Editing an antibody Fv against a bacterial lipoyl-binding domain

The surface this antibody covered was rich in acidic side chains, set around a small patch of uncharged residues and bordered by both ends of the target chain. It belonged to a bacterial lipoyl-binding domain-containing protein.

The target sequence was: MKVVDLTIPDIGDADSIELIQWNFKEGETFAEGDEICDLVTDKATFSLEAPSAGVIQKILIPAKSKVEIGQKAAILEIQEDA

The starting Fv was: VH: EVKLVESGGGLVKPGGSLKLSCAASGFTISRYFMSWVRQTPEKRLEWVATIVSSGGKTYSLDSVKGRFTFFRDNARNTLYLQMSSLRSEDTAMYFCSRMGRQLNLDYWGQGTLVTVSS VL: DVLMTQTPLSLPVGLGDQASISCRSSQSLVRSNGINRLEWYLQKPGQSPKLLIYKASDRFSGVPDRFSGSGSGTDFTLKISRVEAEDLGVYYCFQSYQTPYTFGGGTKLEIK

Backbone model:
């Protein structure tokens, strides 16, 4: 088991980033590849995918918030790699 | 080889208690969500609970909340189910299962029978 | 809670026939990226259930290619292209989309 920070990735040329929605609530389970939250930039929309089965322990940034590269958005508990 | 072995089932009167165990070998349970699934005499399968890898969070049927306690001992590679206030509708074969990265039930034990009867 | 409805309840077939089993969920099981959190399990007589299909259509390790899963959203199908004697048992669909996770009522495959 791992406790990890879900952070806003470096997305290159974007001038602004907004976290538009969470697709899971605190305490909800997700599987590998599920889209945990959706981001929008001035150029595109994209999602942060779950790296493994896991659960959101804590949401740190509410939906509809402006965010910065490297900002912690949530705390996850995920399964470890084999 | 992944192996799960349940034990602790038996015959008990309504209102009674039992403690089930699930011994795992061939993998480390601390890496996985683990689940209990039961099969009724009518052969219906019912998911009972999932326990996260740390044991810090448990998801379960509302009908067993307050009566069943789920926990794991990662050091002993063993999953436990403490049952209390048992009812006739809890009569079932109880399986433990490992959840994979897709939340799939990829390996199952052989089950342990719990019979709740007057 | 997500209700899972399987049809038929019992399916007698001859060896070598195609079999088709339906599972319908009371709500969509598809994630935003197109992944369906729907699985199929087989319980052979006297055995514990075994995983056959996950993500609606992906075969688990060691599952023969005569088993195929299809469908999306609320309607799912398991097909066996040429039924063999070892396929006898009860088939269950299962959703891991949200807790409480739920199984369908089962479909008993019977060889004529």
């Amino acid at each position: 088991m791992k406790v990890v920070d879900l952070t806003i990735p470096d997305i290159g040329d974007a001038d602004s980033i907004e976290l538009i929605q969470w697709n899971f609530k605190e305490g909800e389970t997700f599987a590998e590849g599920d889209e945990i939250c959706d981001l929008v930039t001035d150029k595109a929309t994209f999602s942060l995918e779950a790296p493994s089965a896991g659960v959101i322990q804590k949401i740190l940034i509410p939906a509809k918030s402006k965010v910065e590269i490297g900002q912690k958005a949530a705390i996850l508990e995920i399964q470890e790699d084999a | 080889e992944v192996k799960l072995v349940e034990s602790g089932g038996g015959l008990v009167k309504p209102g009674g208690s039992l403690k089930l165990s699930c011994a795992a070998s061939g993998f480390t349970i601390s890496r996985y969500f683990m689940s209990w699934v039961r099969q009724t005499p009518e052969k219906r399968l019912e998911w009972v609970a999932t326990i996260v890898s740390s044991g810090g969070k448990t998801y379960s049927l509302d009908s067993v909340k307050g009566r069943f306690t789920f926990f794991r001992d990662n050091a002993r590679n063993t999953l436990y189910l403490q049952m209390s206030s048992l009812r006739s509708e809890d009569t079932a074969m109880y399986f433990c299962s490992r959840m994979g990265r897709q939340l799939n039930l990829d390996y199952w034990g052989q089950g342990t029978l719990v019979t709740v009867s007057s | 809670d997500v209700l899972m409805t399987q049809t038929p309840l019992s399916l007698p077939v001859g060896l070598g026939d195609q079999a088709s089993i339906s599972c319908r969920s009371s709500q969509s099981l598809v994630r935003s990226n197109g992944i369906n959190r729907l699985e199929w399990y087989l319980q052979k007589p006297g055995q514990s259930p075994k995983l056959l299909i996950y993500k609606a259509s992906d075969r688990f390790s060691g599952v023969p290619d005569r088993f195929s899963g299809s469908g999306s959203g609320t309607d799912f199908t398991l097909k066996i292209s040429r039924v063999e004697a070892e396929d006898l048992g009860v088939y269950y669909c299962f959703q891991s989309y949200q807790t409480p996770y739920t199984f369908g009522g089962g479909t008993k495959l019977e060889i004529k």

All structures here were predicted, and each edit's effect was inferred from a model's assessment of the interface rather than measured. Numbering runs sequentially along each chain, not by an antibody scheme. Binder residues carry VH or VL, and all others are the target's.

At the start, VH L103 rested on the uncharged patch at F30, A31 and A53. VH R101 formed salt bridges with E32 and D81, and VL R31 formed one with D34. The first VH loop met the two ends of the target chain.

Round 1 tried VH Y32->E/VH L103->F. The tyrosine had only grazed Q79 and A82, while the leucine lay against F30, A31 and A53. Judged against the starting design, the pair conferred greatly diminished predicted binding. The model could not place this variant reliably, so there were no contacts to interpret. An added acid near an acidic surface, or a bulkier group on the patch, may have been responsible.

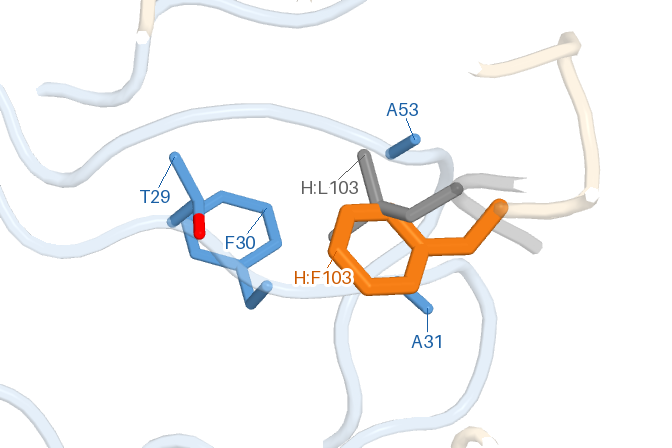
VH L103->F is shown near T29, F30, A31 and A53, with the old side chain gray, the new one orange and target residues blue. Each close-up shows one of several predicted models, with close polar atoms joined by dashes; the text goes by what most predictions agree on, which may be fewer bonds.

Round 2 tried VH R31->K/VH Y32->F/VH S54->H/VL N33->K. The arginine had contacted E80, D81 and A82, and the tyrosine had brushed Q79 and A82. The serine had touched M1 and hydrogen-bonded to E77, and the asparagine had met G33 and E35. In simulations of the complex, this variant was predicted to bind about as favorably as the starting design, which we kept. VH K31 made a backbone hydrogen bond with E80, VH F32 settled against Q79 and A82, and VL K33 formed a salt bridge with E49. The second VH loop lost packing, however, so gains and losses may have cancelled.

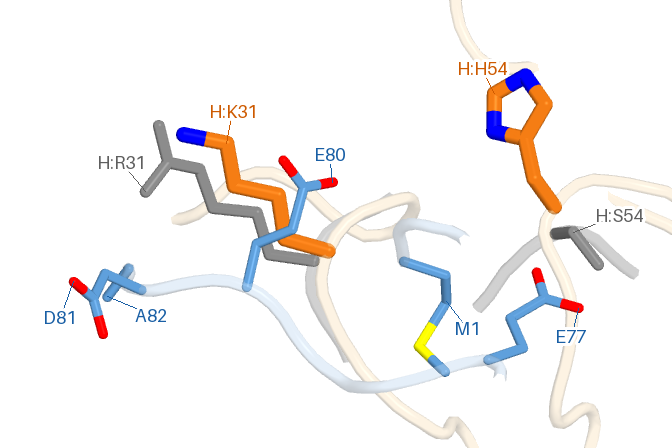
VH R31->K/VH S54->H is shown with target M1, E77, E80, D81 and A82.

Round 3 tried VH R31->K/VH Y32->L/VH T58->A/VL T99->Q. The first two positions faced the target's tail, VH T58 had no lasting contact, and VL T99 just reached T29. In this binder, the edits were predicted to boost binding, and all were carried forward. VH K31 made backbone hydrogen bonds with M1 and E80, VH L32 lay against Q79 and A82, and VL Q99 hydrogen-bonded to T29. A closer fit at the tail and glutamine's longer reach were plausible reasons, though no edit was tested alone.

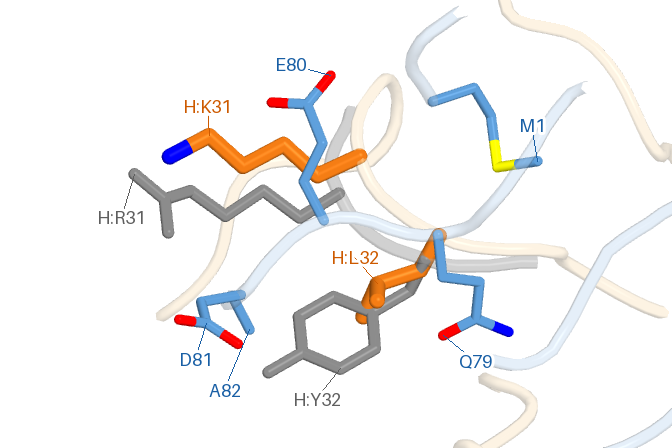
VH R31->K/VH Y32->L is shown with target M1 and Q79 through A82.

Round 4 tried VH S53->K/VL R31->V. The serine had skimmed M1 and E77, while the arginine leaned on F24 and paired with D34. For these edits, the model expected binding to fall sharply from the best design so far. VH K53 reached E77, but VL V31 kept only a faint contact with D34. Valine is short and uncharged, so the lost salt bridge was a likely cost.

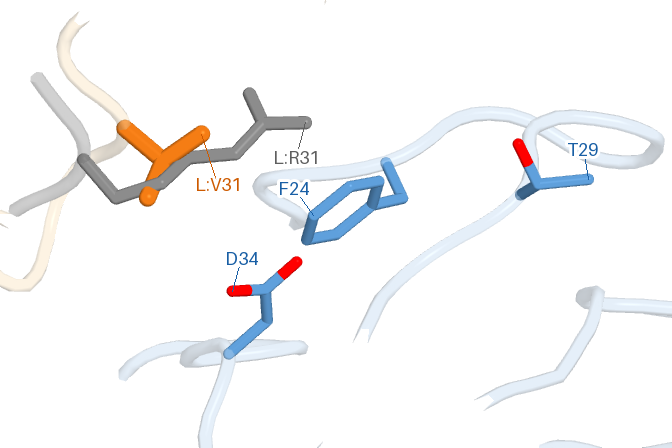
VL R31->V is shown with target F24, T29 and D34.

Round 5 tried VH V52->R/VH L103->P/VL N33->L/VL R37->K. The valine had lightly touched M1, T29, V55 and E77, and the leucine had covered F30 and A31. The asparagine had hydrogen-bonded to the G33 backbone, and the arginine had paired with D34. One would expect this variant to bind far more weakly than the best design so far. No dependable arrangement of the complex emerged, leaving the cause open among several substantial changes.

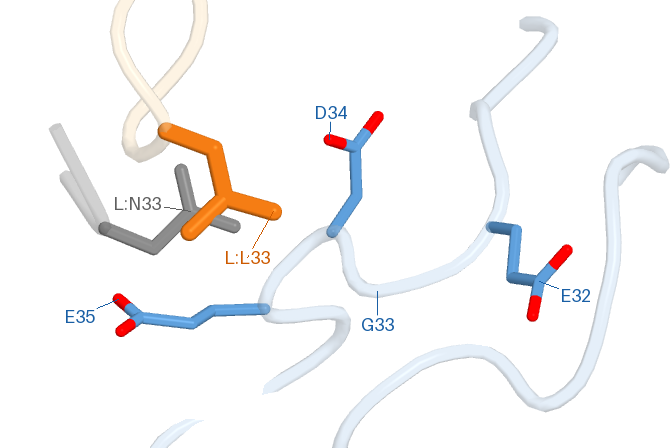
VL N33->L is shown with target E32 through E35.

Round 6 tried VH K31->N/VH L103->V/VL R31->W/VL N33->R. In that order, the old residues had met M1 and E80, F30 and A31, F24 and D34, and G33 and E35. Judged against the best design so far, the set conferred much weaker modelled binding. Again the antibody's placement was uncertain. Shortening the leucine while removing the arginine at D34 may have loosened both variable domains at once.

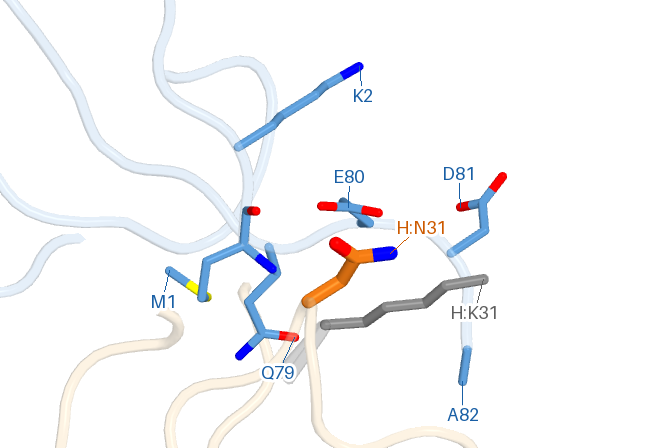
VH K31->N, with the variant laid onto the earlier design's pose, is shown with target M1, K2 and Q79 through A82.

Round 7 tried VH G100->Q/VL Y101->F. The glycine had grazed A53 and Q79, and the tyrosine had hydrogen-bonded to T29. In simulations, the variant was predicted to bind less favorably than the best design so far. The glutamine gained nothing, and the phenylalanine, lacking a hydroxyl, lost the bond to T29. That loss was the visible explanation, although replacing glycine could also have strained the loop.

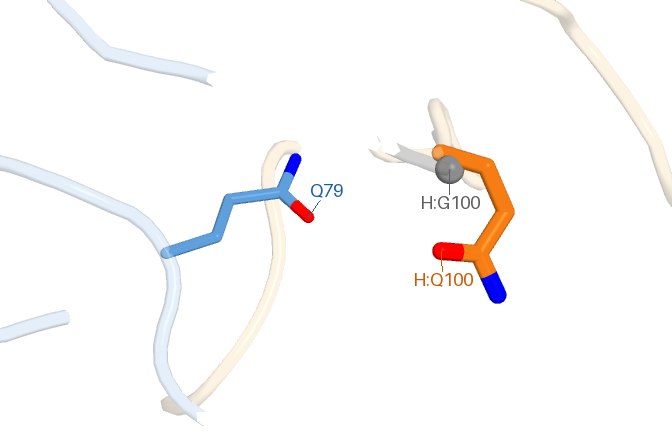
VH G100->Q is shown with target Q79.

Round 8 tried VH Y59->R/VL I35->T. The tyrosine had rested on G27, and the isoleucine had no persistent partner. These edits were predicted to boost binding, and both were kept. VH R59 hydrogen-bonded to the G27 backbone, and VL T35 came lightly against D34. Elsewhere, the backbones of VH S54 and VH G100 gained bonds to E77 and Q79, respectively. A long, flexible donor may have suited the carbonyl of G27 better than a rigid ring did.

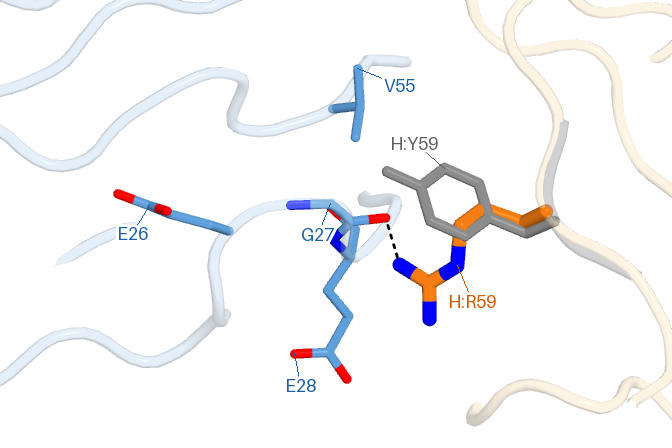
VH Y59->R is shown with target E26, G27, E28 and V55.

Round 9 tried VH Q102->D/VH L103->I. The glutamine had hydrogen-bonded to the E32 backbone, beside the leucine on F30 and A31. The model expected binding to fall steeply. The aspartate lost that bond, the isoleucine held only A31, and VH R101 lost its salt bridge to D81. VH R59 also let go of the G27 backbone. Negative charge near E32 and a differently branched neighbor may together have shifted the loop.

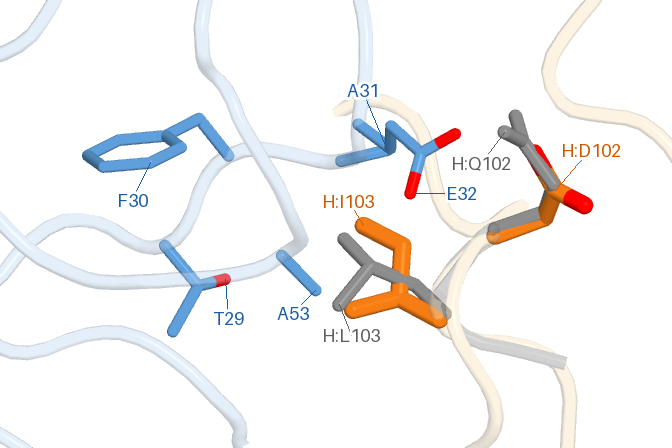
VH Q102->D/VH L103->I is shown with target T29 through E32 and A53.

Round 10 tried VH R59->Y/VH L103->I, replacing the arginine bonded to G27 and the leucine on F30 and A31. One would expect this variant to bind much more weakly than the best design so far. The tyrosine lay on G27 without the hydrogen bond, and the isoleucine touched T29, A31 and A53 but again missed F30. This suggested that shape mattered on the patch, although the reversal at VH position 59 could have shared the blame.

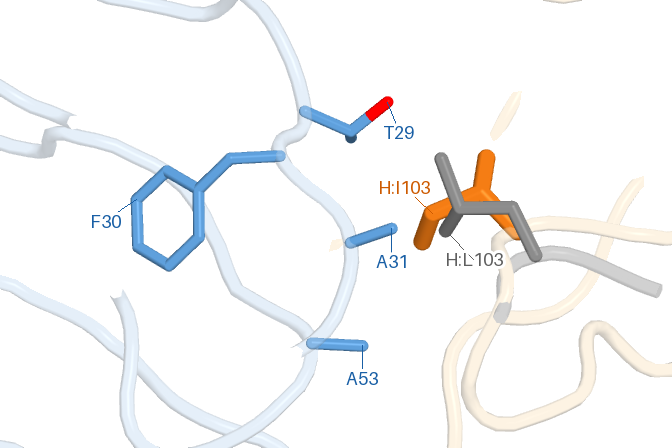
VH L103->I is shown with target T29, F30, A31 and A53.

Round 11 tried VH L32->F/VH Q102->G. The leucine had lain against Q79 and A82, and the glutamine had bonded to the E32 backbone. Judged against the best design so far, the pair conferred greatly diminished predicted binding. Phenylalanine kept the same partners, whereas glycine lost the bond, and nearby backbone bonds to M1 and Q79 disappeared. Since VH F32 had appeared without net harm in round 2, the missing glutamine was the likelier cause.

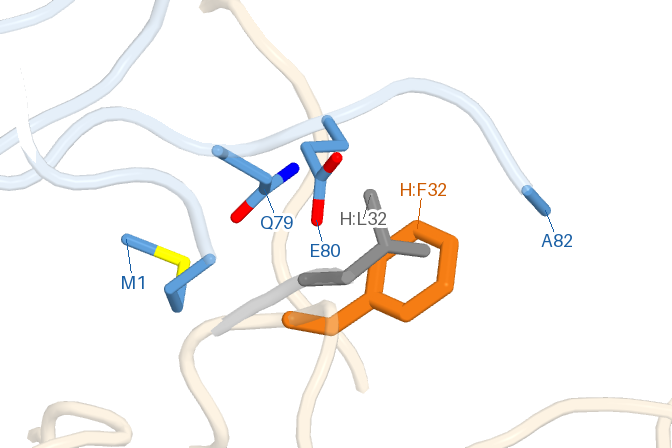
VH L32->F is shown with target M1, Q79, E80 and A82.

Round 12 tried VH R101->G/VH L103->F. The arginine had bridged E32 and D81, and the leucine had covered F30 and A31. In simulations, the variant was predicted to bind far less favorably than the best design so far. Glycine retained the backbone bond with E32 but neither salt bridge, and the loop lost its backbone bonds to Q79. Phenylalanine spread across T29, F30, A31 and A53, yet that wider coverage apparently could not compensate.

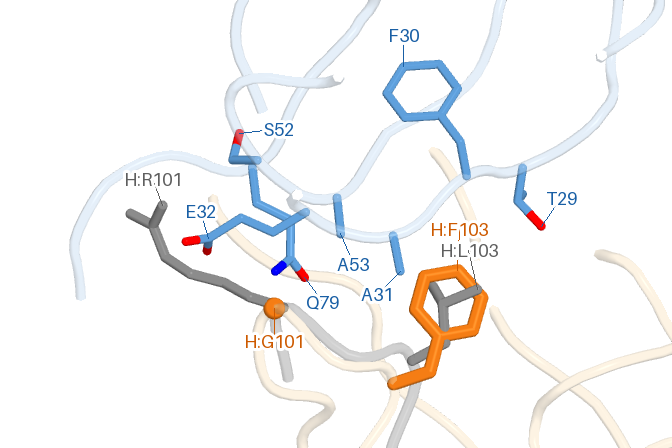
VH R101->G/VH L103->F is shown with target T29 through E32, S52, A53 and Q79.

Round 13 tried VH V52->L/VH G55->D. The valine had sat loosely near M1, T29, V55 and E77, and the glycine had no stable contact. These edits were predicted to boost binding, and both were carried forward. The leucine's contacts stayed light, now including G27, and the aspartate found no partner, so direct contacts did not explain the gain. VH F33 acquired packing and a backbone bond at Q79 as VH G100 lost its own bond there, hinting at a small resettling of the loops.

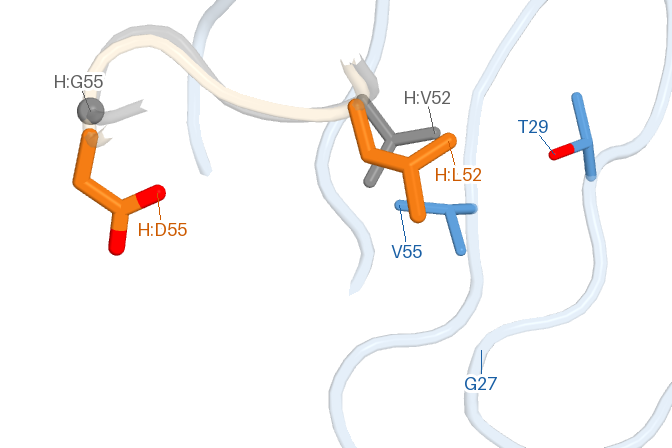
VH V52->L/VH G55->D is shown with target G27, T29 and V55.

Round 14 tried VL R31->K/VL R37->W. The first arginine had lain on F24 and paired with D34, while the second by now only brushed A31 and D34. The model expected binding to fall a long way. Tryptophan pressed against A31, but lysine scarcely reached F24 or D34 and formed no salt bridge. Positive charge alone seemed insufficient, though the bulky tryptophan might also have displaced it.

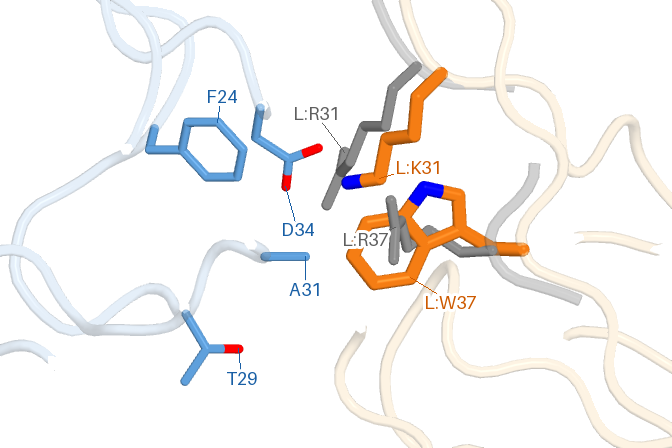
VL R31->K/VL R37->W is shown with target F24, T29, A31 and D34.

Round 15 tried VH L103->R/VL R31->F. The leucine had covered T29, F30 and A31, and the arginine had engaged F24 and D34. One would expect this variant to bind far more weakly than the best design so far. VH R103 kept the patch contacts and added a hydrogen bond to T29, while VL F31 met F24 and E28 but left D34. Losing that salt bridge and placing a charge on the uncharged patch were both plausible penalties.

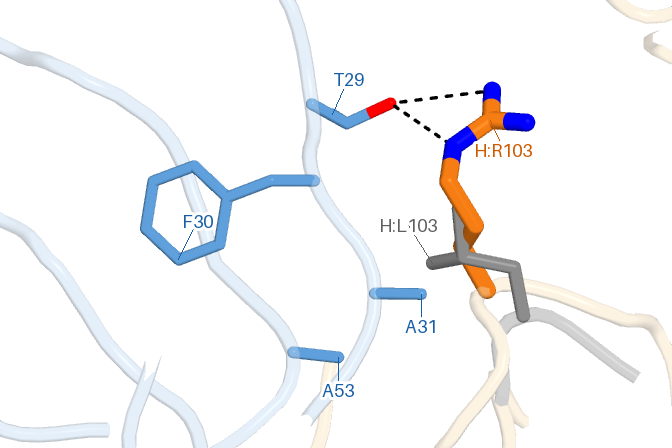
VH L103->R is shown with target T29, F30, A31 and A53.

Round 16 tried VH S54->D/VL N33->Y. The serine had grazed E77, and the asparagine had bonded to the G33 backbone while resting on E35. Judged against the best design so far, the pair conferred diminished predicted binding. The aspartate held no contact, perhaps repelled by E77. The tyrosine hydrogen-bonded to D34 and the E35 backbone, but VL R31 lost its salt bridge and VL S32 its bond to E35. The new ring may have displaced better interactions than it supplied.

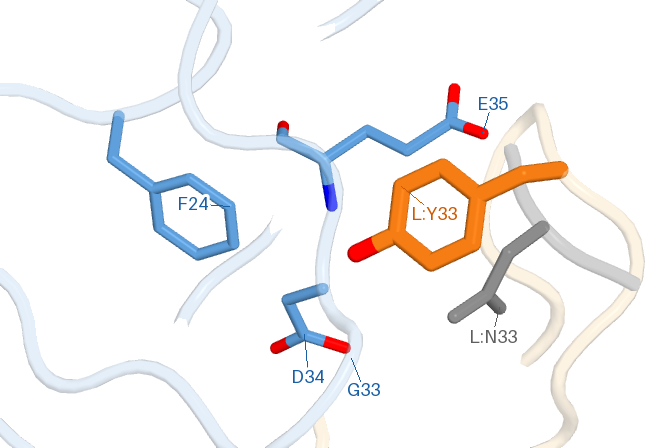
VL N33->Y is shown with target F24, G33, D34 and E35.

The best design overall came from round 13, with a confidently modelled interface and predicted binding far better than at the start. It carried VH R31->K/VH Y32->L/VH V52->L/VH G55->D/VH T58->A/VH Y59->R and VL I35->T/VL T99->Q.

Its sequence was: VH: EVKLVESGGGLVKPGGSLKLSCAASGFTISKLFMSWVRQTPEKRLEWVATILSSDGKARSLDSVKGRFTFFRDNARNTLYLQMSSLRSEDTAMYFCSRMGRQLNLDYWGQGTLVTVSS VL: DVLMTQTPLSLPVGLGDQASISCRSSQSLVRSNGTNRLEWYLQKPGQSPKLLIYKASDRFSGVPDRFSGSGSGTDFTLKISRVEAEDLGVYYCFQSYQQPYTFGGGTKLEIK

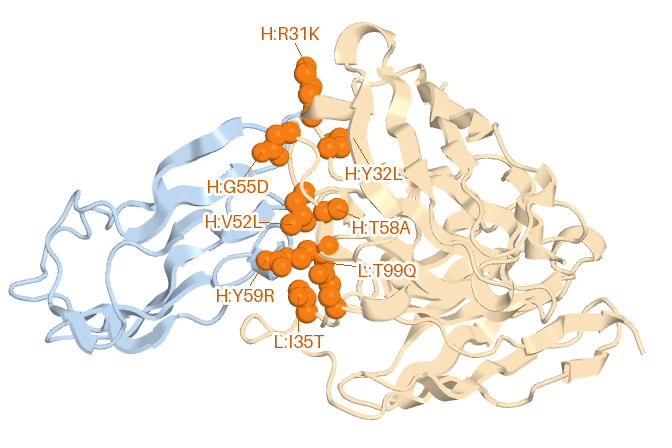
The whole final complex is shown with the target pale blue, the binder pale orange and side chains that differ from the start as orange spheres.

So what did this target want from a binder? Because edits always came in groups, each preference was an inference. At the center, the predictions favored leucine at VH 103 on T29, F30 and A31, with glutamine at VH 102 bonding to the E32 backbone. They favored arginines against the flanking acids, VH R101 for E32 and D81 and VL R31 for D34, with the small polar VL S32 and VL N33 along G33 and E35.

Around that center, the predictions favored backbone hydrogen bonds from VH S30 and VH K31 to the chain ends, nonpolar packing by VH L32 and VH F33, and a donor such as VH R59 at G27. Every predicted gain came from edits outside the center. The variants to avoid were those that replaced VH L103 or VL R31, even with close chemical relatives, stripped the side chains of VH R101 or VH Q102, or set a new acid directly beside one of the target's own.